How do you hold a surface that is greasy and positively charged at once? The target here is a DUF721 domain-containing protein from Candidatus Curtissbacteria, and its site sets leucines, valine and isoleucine among lysines and arginines. Bare hydrophobic side chains leave the charges unanswered, while charged ones sit poorly against the grease. A small helical binder has to do both jobs, each in the right place. Every structure below, and every effect on binding, is computed; none has been measured in an experiment.

Target sequence: MFRPVGSLIGNLHLRSKSQDVILALQVKRIAQEQIAKTVRDLPQEAIAQIKVKSFSNGQLTILAPTLISLELKMRSEGLKDQINRAFGEEIIKKIVFRVK
Starting binder, the first template: DEEEEEEEELYGLIADFLDTPAEEGDELFKDFKEFMKDNRDSKEITEGFKELIEESKKDPKLTKLFKKMLNAFIKGKDLNPIFDEIIEYKKSQ

Structure prediction before any mutation:
């Protein structure tokens, strides 16, 4: 049985800023892992240019060069689904790609 | 400039808290430093780390658990078992 990460973090009973930073750490870790899986067919040099910039208000921001961003955008629903499954809720509502 | 100095102070505080050598050549620490740089404008993240560290120092058992959590994050390990430990500890309070 899988326990949602978002529920676990909420149950830590820490101050809200402490829980917010813990959530940001988990989002970054899971997003980096899932991006690497999604584009493992690309050269390592291309993968190294992908950066998880930020997460706020359900929006995950990813920086990458134009062609890599287009490839990720085509795969973005799968990426979003995998991240949300790990949290057990729709923590990611939108993925935004910014060109570097 | 002042923002870069504040960033280095916060990273130094976290490295001290983790009781880990702050070597610049470590790829895992490099990624963590970049994360702190990208989020330096977020009061929730910067003040959140300061609050987490400061409040944990009042409770040695919680300090140990937070160290375990941050080390696991830096090494890319699963945080859920550590969340379970913190939850159980808070329940025993």
């Amino acid at each position: 049985m899988f326990r949602p990460v978002g529920s676990l973090i909420g149950n830590l009973h820490l101050r809200s800023k402490s829980q917010d930073v813990i959530l940001a750490l988990q989002v970054k870790r899971i997003a980096q892992e899932q991006i690497a899986k999604t584009v493992r067919d690309l050269p390592q040099e291309a993968i190294a240019q992908i950066k998880v910039k930020s997460f706020s208000n359900g929006q995950l921001t990813i920086l990458a060069p134009t062609l890599i961003s287009l490839e990720l955008k085509m795969r973005s629903e799968g990426l979003k689904d995998q991240i949300n499954r790990a949290f057990g809720e729709e923590i990611i509502k939108k993925i935004v790609f910014r060109v570097k | 400039d002042e923002e870069e100095e504040e960033e280095e102070e916060l990273y130094g505080l976290i490295a001290d808290f983790l009781d880990t050598p702050a070597e610049e050549g470590d790829e895992l620490f490099k990624d963590f430093k970049e994360f702190m740089k990208d989020n330096r404008d977020s009061k929730e993240i910067t003040e959140g780390f300061k609050e987490l560290i400061e409040e944990s120092k009042k409770d040695p058992k919680l300090t140990k658990l937070f160290k375990k959590m941050l080390n696991a994050f830096i090494k890319g390990k699963d945080l859920n078992p550590i969340f379970d430990e913190i939850i159980e500890y808070k329940k025993s309070q």

On the target, Val21, Ile22 and Leu25 lie on a helix, with Leu8, Leu12 and Leu14 in a nearby loop. Around them are the positive Arg15, Lys17, Lys28, Arg29, Lys51 and Lys53. For each variant, try answering before you read on.

### Variant 1: F83V

Q: Is binding gained or reduced with F83V, a swap in the binder's last helix?

A: Gained, by prediction, so this variant becomes the template. The binder's Phe83 lies against target Leu8, Ile9, Leu12, Ile22 and Gln26; Val83 keeps only Ile22 and Gln26. Elsewhere, binder Glu47 now packs against Lys17, Leu62 against Leu14 and Phe73 against Lys28, though Asn80 leaves Leu8. Perhaps a smaller greasy side chain lets its neighbors settle better; the contacts alone don't prove it.

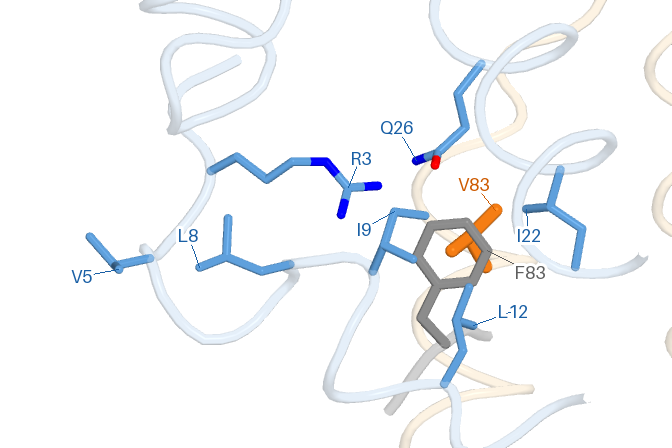
F83V with target residues Arg3, Val5, Leu8, Ile9, Leu12, Ile22 and Gln26: old side chain gray, new one orange, target residues blue. These views use one predicted model apiece and draw its polar contacts as dashes; the text goes by what most predictions agree on, which may be fewer bonds.

### Variant 2: E51I and E55N

Q: Tell me if E51I and E55N, two swaps one turn apart in helix 4, compromise binding.

A: Yes, predicted binding is badly compromised, and the template stays. In the template, Glu51 packs on target Arg15 and Lys17, forms a salt bridge with Arg15 and hydrogen-bonds to the backbone of Lys17 and Ser18. Glu55 packs on Leu14 and Arg15 and hydrogen-bonds to Arg15's backbone and to Ser18. The variant gives no docking reliable enough to read new contacts from. A likely reason is that two negative charges vanish beside a positive patch, but the pair can't say which matters more.

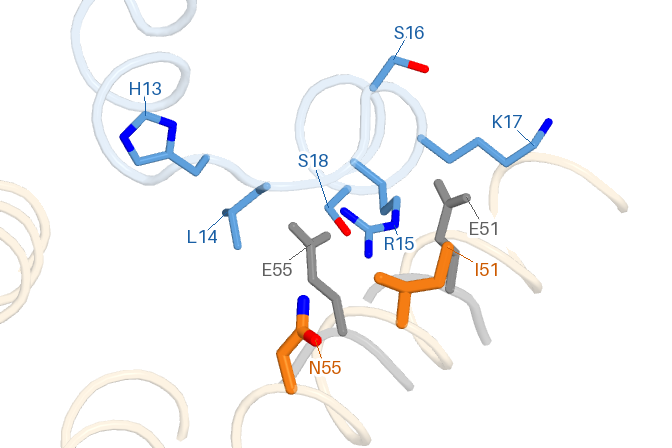
E51I and E55N beside target residues His13, Leu14, Arg15, Ser16, Lys17 and Ser18.

### Variant 3: F73Q and K77E

Q: quick q: do F73Q, in helix 5, and K77E, in the loop after it, make the binder bind the target better?

A: No, it is predicted to bind far worse, and the template stays. Phe73 packs on target Leu25, Lys28 and Arg29, and its backbone hydrogen-bonds to Arg29. Gln73 keeps only Leu25. Residue 77 lies loosely near Arg29 before and after. Binder Asp31 gains a salt bridge with Lys28, but Asp38 loses its own with Lys51. Gln's polarity probably suits this greasy contact less well than an aromatic ring, though K77E came along too.

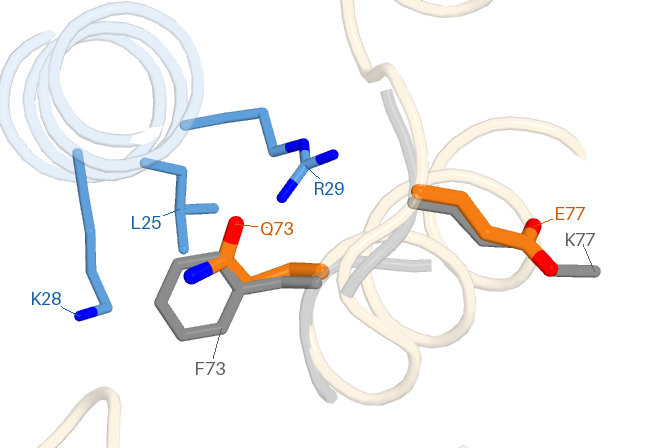
F73Q and K77E beside target residues Leu25, Lys28 and Arg29.

### Variant 4: G48S and F49Y

Q: Is binding gained or reduced with G48S and F49Y, neighbors in helix 4?

A: Reduced, and sharply, according to the prediction; the template stays. Phe49 packs on target Val21 and Leu25, while Gly48 sits close to Lys17, Ser18 and Val21 without much contact. With both swaps, the model finds no dependable placement. Each adds a hydroxyl group near a greasy patch, which may be the trouble, but the two effects can't be separated.

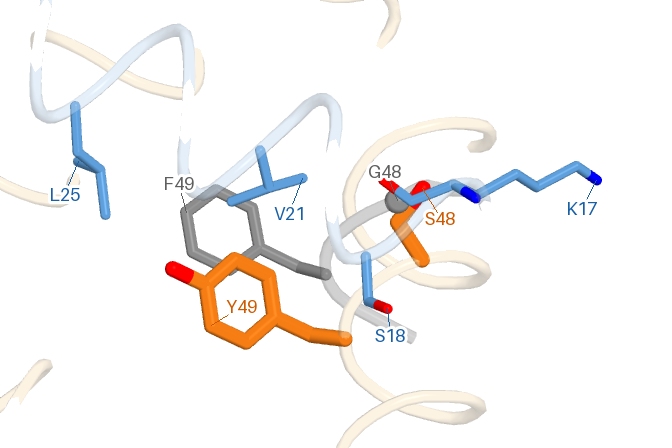
G48S and F49Y beside target residues Lys17, Ser18, Val21 and Leu25.

### Variant 5: E47Y and E55Q

Q: Tell me if E47Y and E55Q, both in helix 4, compromise binding.

A: No, predicted binding is intact, about level with the template, which stays. Tyr47 still packs on target Lys17 but gives up Glu47's salt bridge with it. Gln55 keeps its packing on Leu14 and Arg15 and its hydrogen bond to Ser18, losing only the one to Arg15's backbone. Gln is close to Glu in size and still polar, which probably helps it stand in. Binder Glu51 also picks up a hydrogen bond to Ser18.

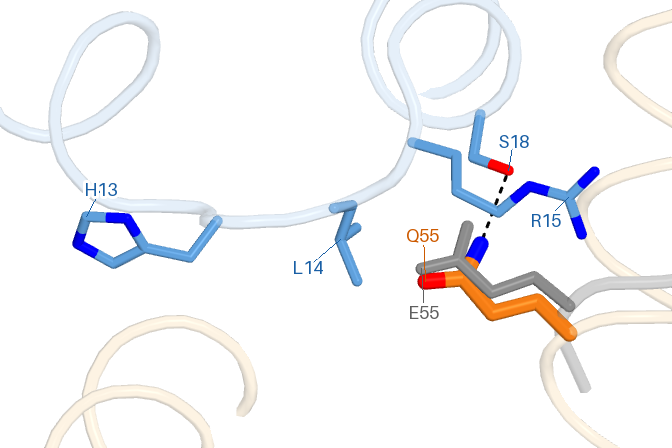
E55Q beside target residues His13, Leu14, Arg15 and Ser18.

### Variant 6: F49L and E51K

Q: quick q: do F49L and E51K, again in helix 4, make the binder bind the target better?

A: No, the prediction is for much weaker binding, so the template stays. It loses Phe49, which covers target Val21 and Leu25, and Glu51, which pairs with Arg15 and hydrogen-bonds to the backbone of Lys17 and Ser18. No trustworthy docking emerges to show what replaces them. Lys51 would bring a positive charge to an already positive patch, so repulsion is a reasonable suspicion; how much F49L adds is unknown.

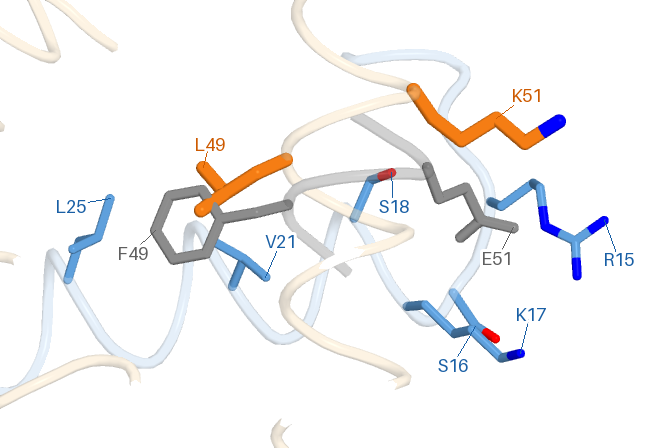
F49L and E51K beside target residues Arg15, Ser16, Lys17, Ser18, Val21 and Leu25.

### Variant 7: F49A and E51I

Q: Is binding gained or reduced with F49A and E51I, at the same two positions?

A: Reduced by a wide margin, in prediction, and the template is kept. Ala49 only grazes target Val21 and no longer reaches Leu25. Ile51 still packs on Arg15 and Lys17 but has lost the salt bridge and hydrogen bonds of Glu51. Binder Glu55 also lets go of Leu14 and Ser18. New packing by binder Phe32 on Leu25 and Phe35 on Ala24 doesn't make up for this. The likely cause is less greasy surface plus a missing charge, in unknown proportions.

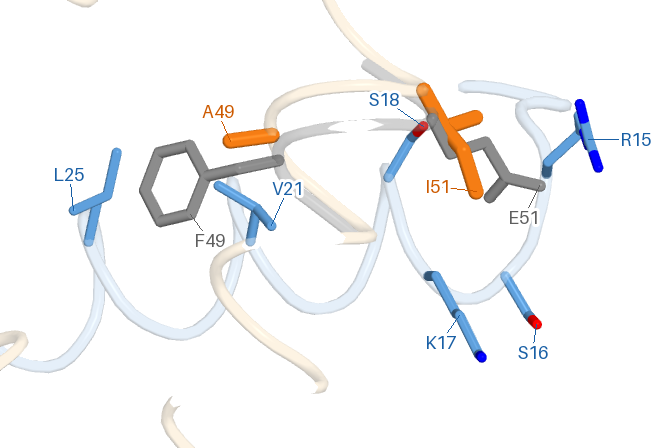
F49A and E51I beside target residues Arg15, Ser16, Lys17, Ser18, Val21 and Leu25.

### Variant 8: F49M

Q: Tell me if F49M, this time a single swap, compromises binding.

A: It doesn't; predicted binding stays about the same, and the template remains. Met49 keeps target Val21 but drops Leu25. Binder Leu52 now packs on Val21 too, while Phe35 leaves Lys28 and Glu47 leaves Lys17. Met is long and greasy, so it can plausibly do much of Phe's work here.

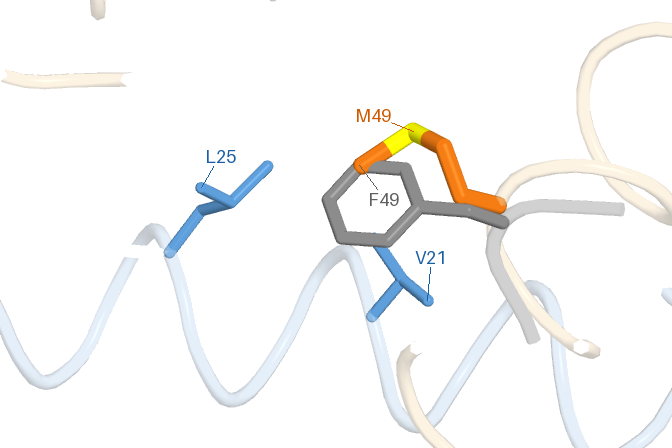
F49M beside target residues Val21 and Leu25.

### Variant 9: D38Q and E44A

Q: quick q: do D38Q, in helix 3, and E44A, in helix 4, make the binder bind the target better?

A: No, it is predicted to bind worse, and the template holds. Asp38 forms a salt bridge with target Lys51 and packs on Lys53; Gln38 has no lasting contact with either. Glu44 was only loosely near the target, and Ala44 is clear of it. Binder Glu34 loses its salt bridge with Lys51 as well. Gln carries no charge to pair with lysine, which probably contributes.

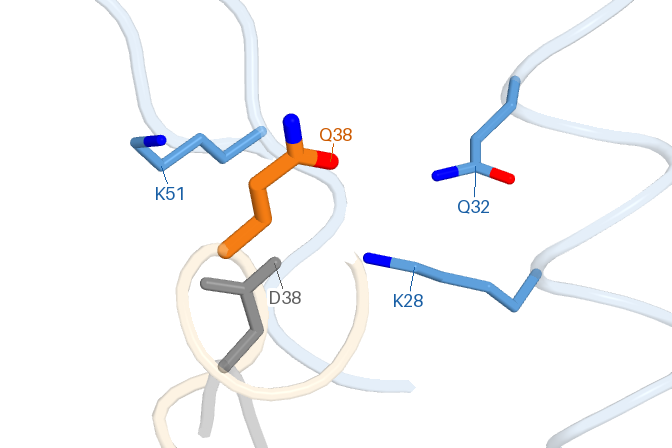
D38Q beside target residues Lys28, Gln32 and Lys51, with the old binder laid onto the new pose.

### Variant 10: D38Y and L79A

Q: Is binding gained or reduced with D38Y, in helix 3, and L79A, in helix 6?

A: Reduced, with a large predicted loss; the template is unchanged. Asp38 gives up its salt bridge with target Lys51 and its packing on Lys53, and Leu79 its packing on Leu25, Gln26 and Arg29. The new arrangement can't be modelled with confidence. One swap removes a negative charge and the other trims a greasy side chain, so either or both may be at fault.

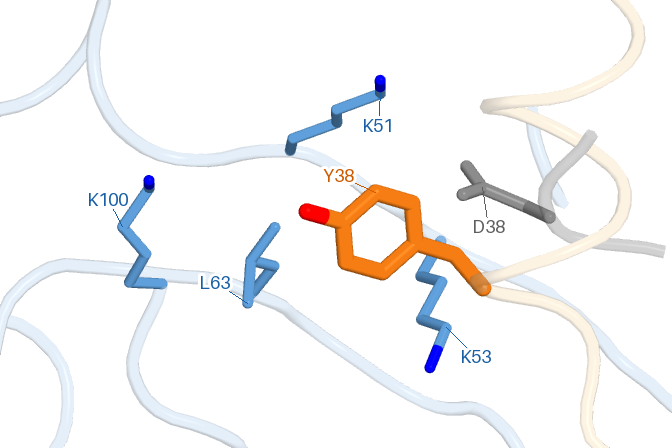
D38Y beside target residues Lys51, Lys53, Leu63 and Lys100.

### Variant 11: V83S and I87E

Q: Tell me if V83S and I87E, one turn apart in helix 6, compromise binding.

A: Yes, predicted binding is severely compromised, and the template stays. Val83 packs on target Ile22 and Gln26; Ser83 merely skims Arg3, Ser7 and Leu8. Ile87 trades its packing on Asn11 and Leu12 for a Glu87 salt bridge with Arg3. The whole binder shifts, and Asp38 loses its salt bridge with Lys51. It seems that one new charge pair doesn't repay the lost greasy contact.

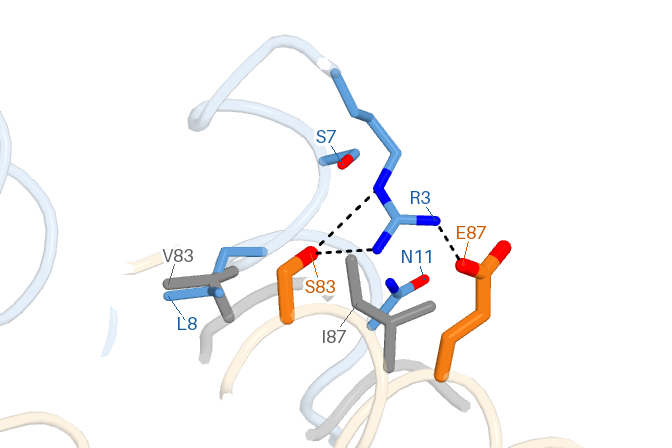
V83S and I87E beside target residues Arg3, Ser7, Leu8 and Asn11, with the old binder laid onto the new pose.

### Variant 12: G12N and I87M

Q: quick q: do G12N, in helix 1, and I87M, in helix 6, make the binder bind the target better?

A: Yes, predicted binding goes up, and the variant becomes the new template. Residue 12 doesn't meet the target before or after. Ile87 packs on target Asn11 and Leu12, Met87 on Leu8 and Leu12, and binder Val83 now reaches Leu12 too. Against that, Glu51 loses its salt bridge with Arg15. Met's longer greasy side chain may suit the leucines, but G12N could share the credit.

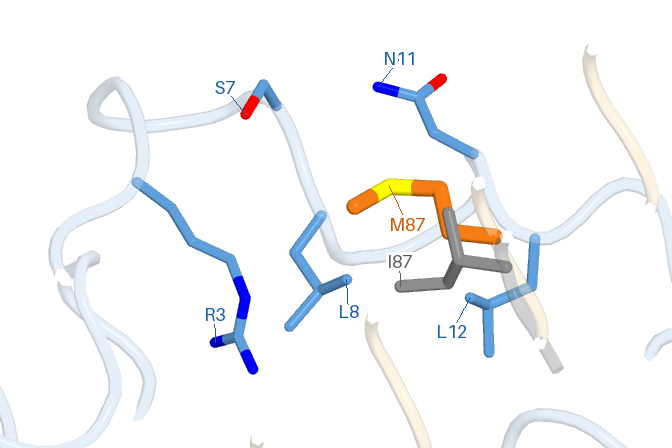
I87M beside target residues Arg3, Ser7, Leu8, Asn11 and Leu12.

### Variant 13: T20V

Q: Is binding gained or reduced with T20V, in a binder loop?

A: Neither; predicted binding is essentially unchanged, and the template stays. Neither Thr20 nor Val20 meets the target. Binder Phe35 leaves Leu25 and Asp38 loses a salt bridge with Lys53, without much apparent cost. With no contact of its own, the position has little obvious way to affect the interface directly.

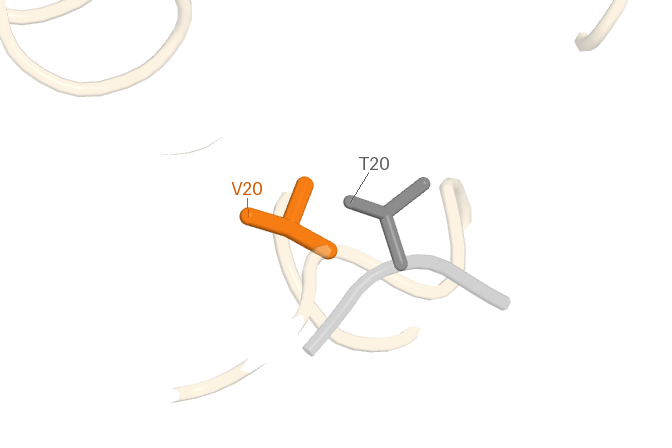
T20V, with no target residue close enough to be drawn.

### Variant 14: R40E

Q: Tell me if R40E, in the loop between helices 3 and 4, compromises binding.

A: Yes, predicted binding drops steeply, and the template is retained. Yet Arg40 has no lasting contact with the target, and the variant has no reliable docking to inspect. The swap reverses a charge, but the contacts don't explain why that costs so much.

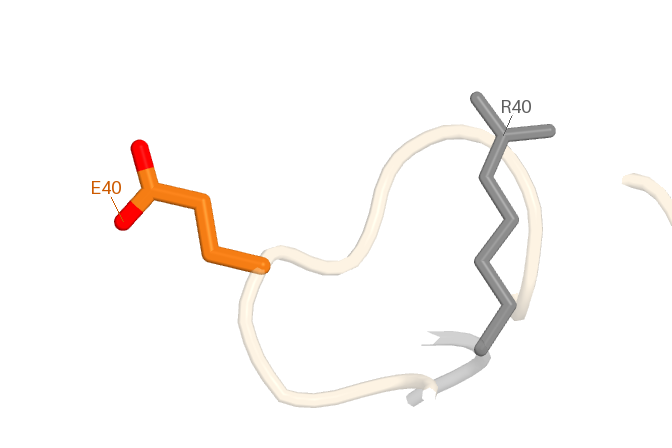
R40E laid onto the earlier design's pose, with no target residue close enough to be drawn.

### Variant 15: F32L and A72D

Q: quick q: do F32L, in helix 3, and A72D, in helix 5, make the binder bind the target better?

A: Yes, the prediction improves, and this variant is the template from here on. Neither position holds onto the target, before or after. The visible change is at binder Glu51, which regains its salt bridge with Arg15 and hydrogen bonds to Ser18's backbone and side chain. Phe49 lets go of Leu25, Leu62 of Leu14 and Val83 of Leu12. Any benefit must be indirect, and the contacts don't show which swap brings it.

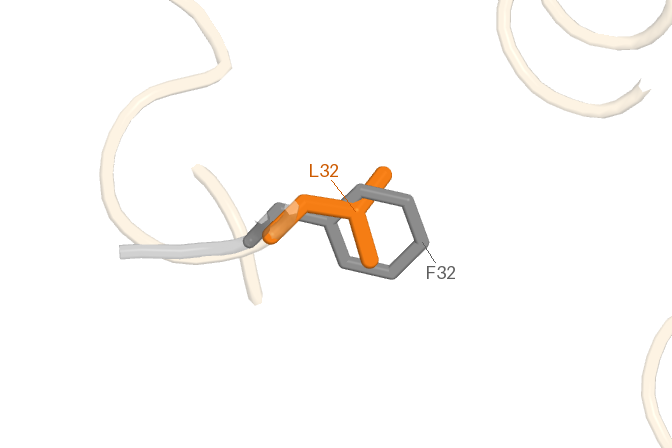
F32L, with no target residue close enough to be drawn.

### Variant 16: R40E and F73Y

Q: Is binding gained or reduced with R40E, in the loop, and F73Y, in helix 5?

A: Reduced, and heavily, in the prediction; the template stays. Tyr73 keeps target Leu25, Arg29 and the backbone hydrogen bond to Arg29, but loses Lys28. The binder shifts: Asp38 drops its salt bridge with Lys51, and Glu44 ends up near Asp20, negative beside negative. R40E was just as damaging alone on the previous template, so it may account for much of this, leaving F73Y hard to judge.

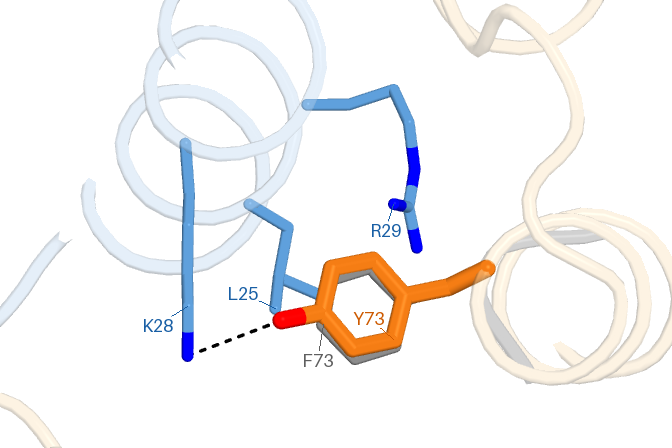
F73Y beside target residues Leu25, Lys28 and Arg29.

### Variant 17: I45T and F73Y

Q: Tell me if I45T, in helix 4, and F73Y, in helix 5, compromise binding.

A: Yes, binding is predicted to be worse, and the template stands. Ile45 packs on target Val21; Thr45 hardly meets it. Tyr73 holds Leu25 and Arg29 but loses Lys28 and, this time, the backbone hydrogen bond to Arg29. Both swaps add a hydroxyl where the template is purely greasy, a plausible shared weakness that this pair can't divide.

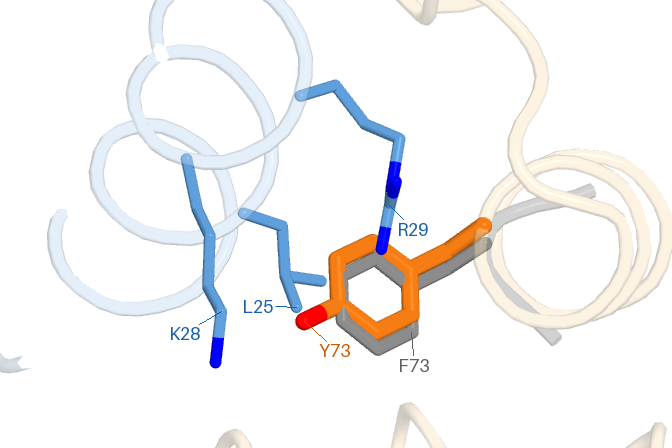
F73Y beside target residues Leu25, Lys28 and Arg29.

### Variant 18: R40E

Q: quick q: does R40E, now alone on the current template, make the binder bind the target better?

A: No, it is predicted to bind far worse, and the template stays. As before, Arg40 makes no lasting contact with the target, and the variant can't be docked reliably. The loss recurs on a second template, so it looks tied to the swap itself, but its cause remains hidden.

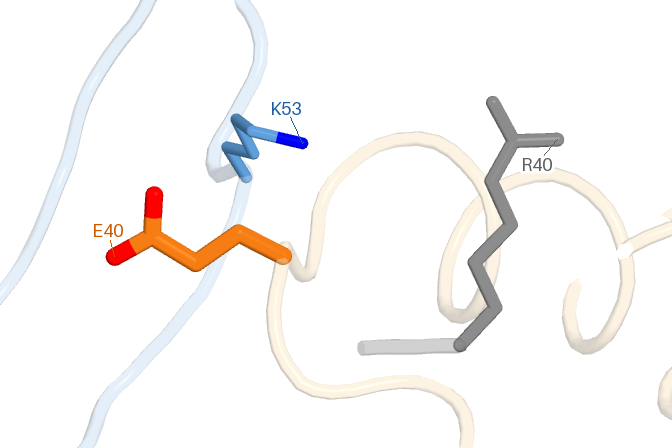
R40E laid onto the earlier design's pose, with target residue Lys53.

### Variant 19: N39D and E54K

Q: Is binding gained or reduced with N39D, in helix 3, and E54K, in helix 4?

A: Reduced, with a large drop in the prediction, so the template stays. Asn39 lies lightly against target Lys53 and Ser54; Asp39 packs on Ser56 instead. Glu54 sits near Arg15, and Lys54 has no steady contact. The binder moves, and although Glu34 gains a salt bridge with Lys53, Asp31 loses one with Arg29 and Phe35 leaves Leu25. Lys54 may be repelled by Arg15, but N39D can't be ruled out.

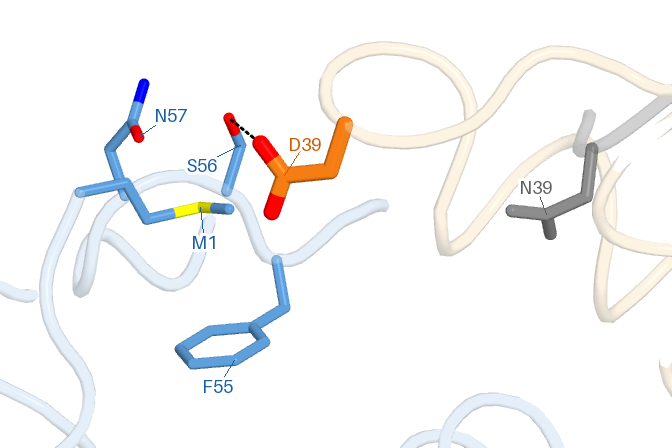
N39D beside target residues Met1, Phe55, Ser56 and Asn57, with the old binder laid onto the new pose.

### The final template

The best design is the template from variant 15, carrying F83V, G12N, I87M, F32L and A72D. It is predicted to bind far better than the starting binder, with a confidently modelled interface.

Final binder: DEEEEEEEELYNLIADFLDTPAEEGDELFKDLKEFMKDNRDSKEITEGFKELIEESKKDPKLTKLFKKMLNDFIKGKDLNPIVDEIMEYKKSQ

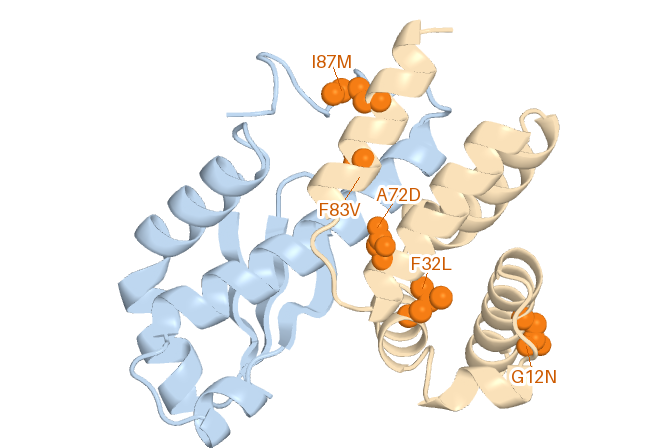
The whole final complex, target pale blue and binder pale orange, with side chains that differ from the start as orange spheres.

### What this target wants from a binder

The predictions favor greasy side chains over the target's helix. Ile45 and Phe49 cover Val21, and Phe73 covers Leu25, Lys28 and Arg29. At 49, Met does about as well as Phe; Tyr, Leu and Ala all came with sharp losses, but always with a partner swap. At 73, neither Gln nor Tyr held up, again in company.

In helix 6, position 83 favors a compact greasy residue: Val improved on Phe, while Ser failed alongside I87E. At 87, Met arrived with a gain, shared with G12N, and it sits well against the loop's leucines.

Negative side chains belong beside the positive patches. Glu51 answers Arg15, and every variant that replaced it fell sharply, though never alone. Asp38 answers Lys51, and both its replacements came with losses. Glu55 looks more forgiving: Gln was tolerated, while Asn was tried only with E51I. Added positive charge near Arg15 and Lys17 is best avoided.

Finally, a position away from the interface isn't automatically free. T20V changed little, yet R40E alone was costly on two templates, so the predictions favor keeping Arg40, even though the contacts don't say why.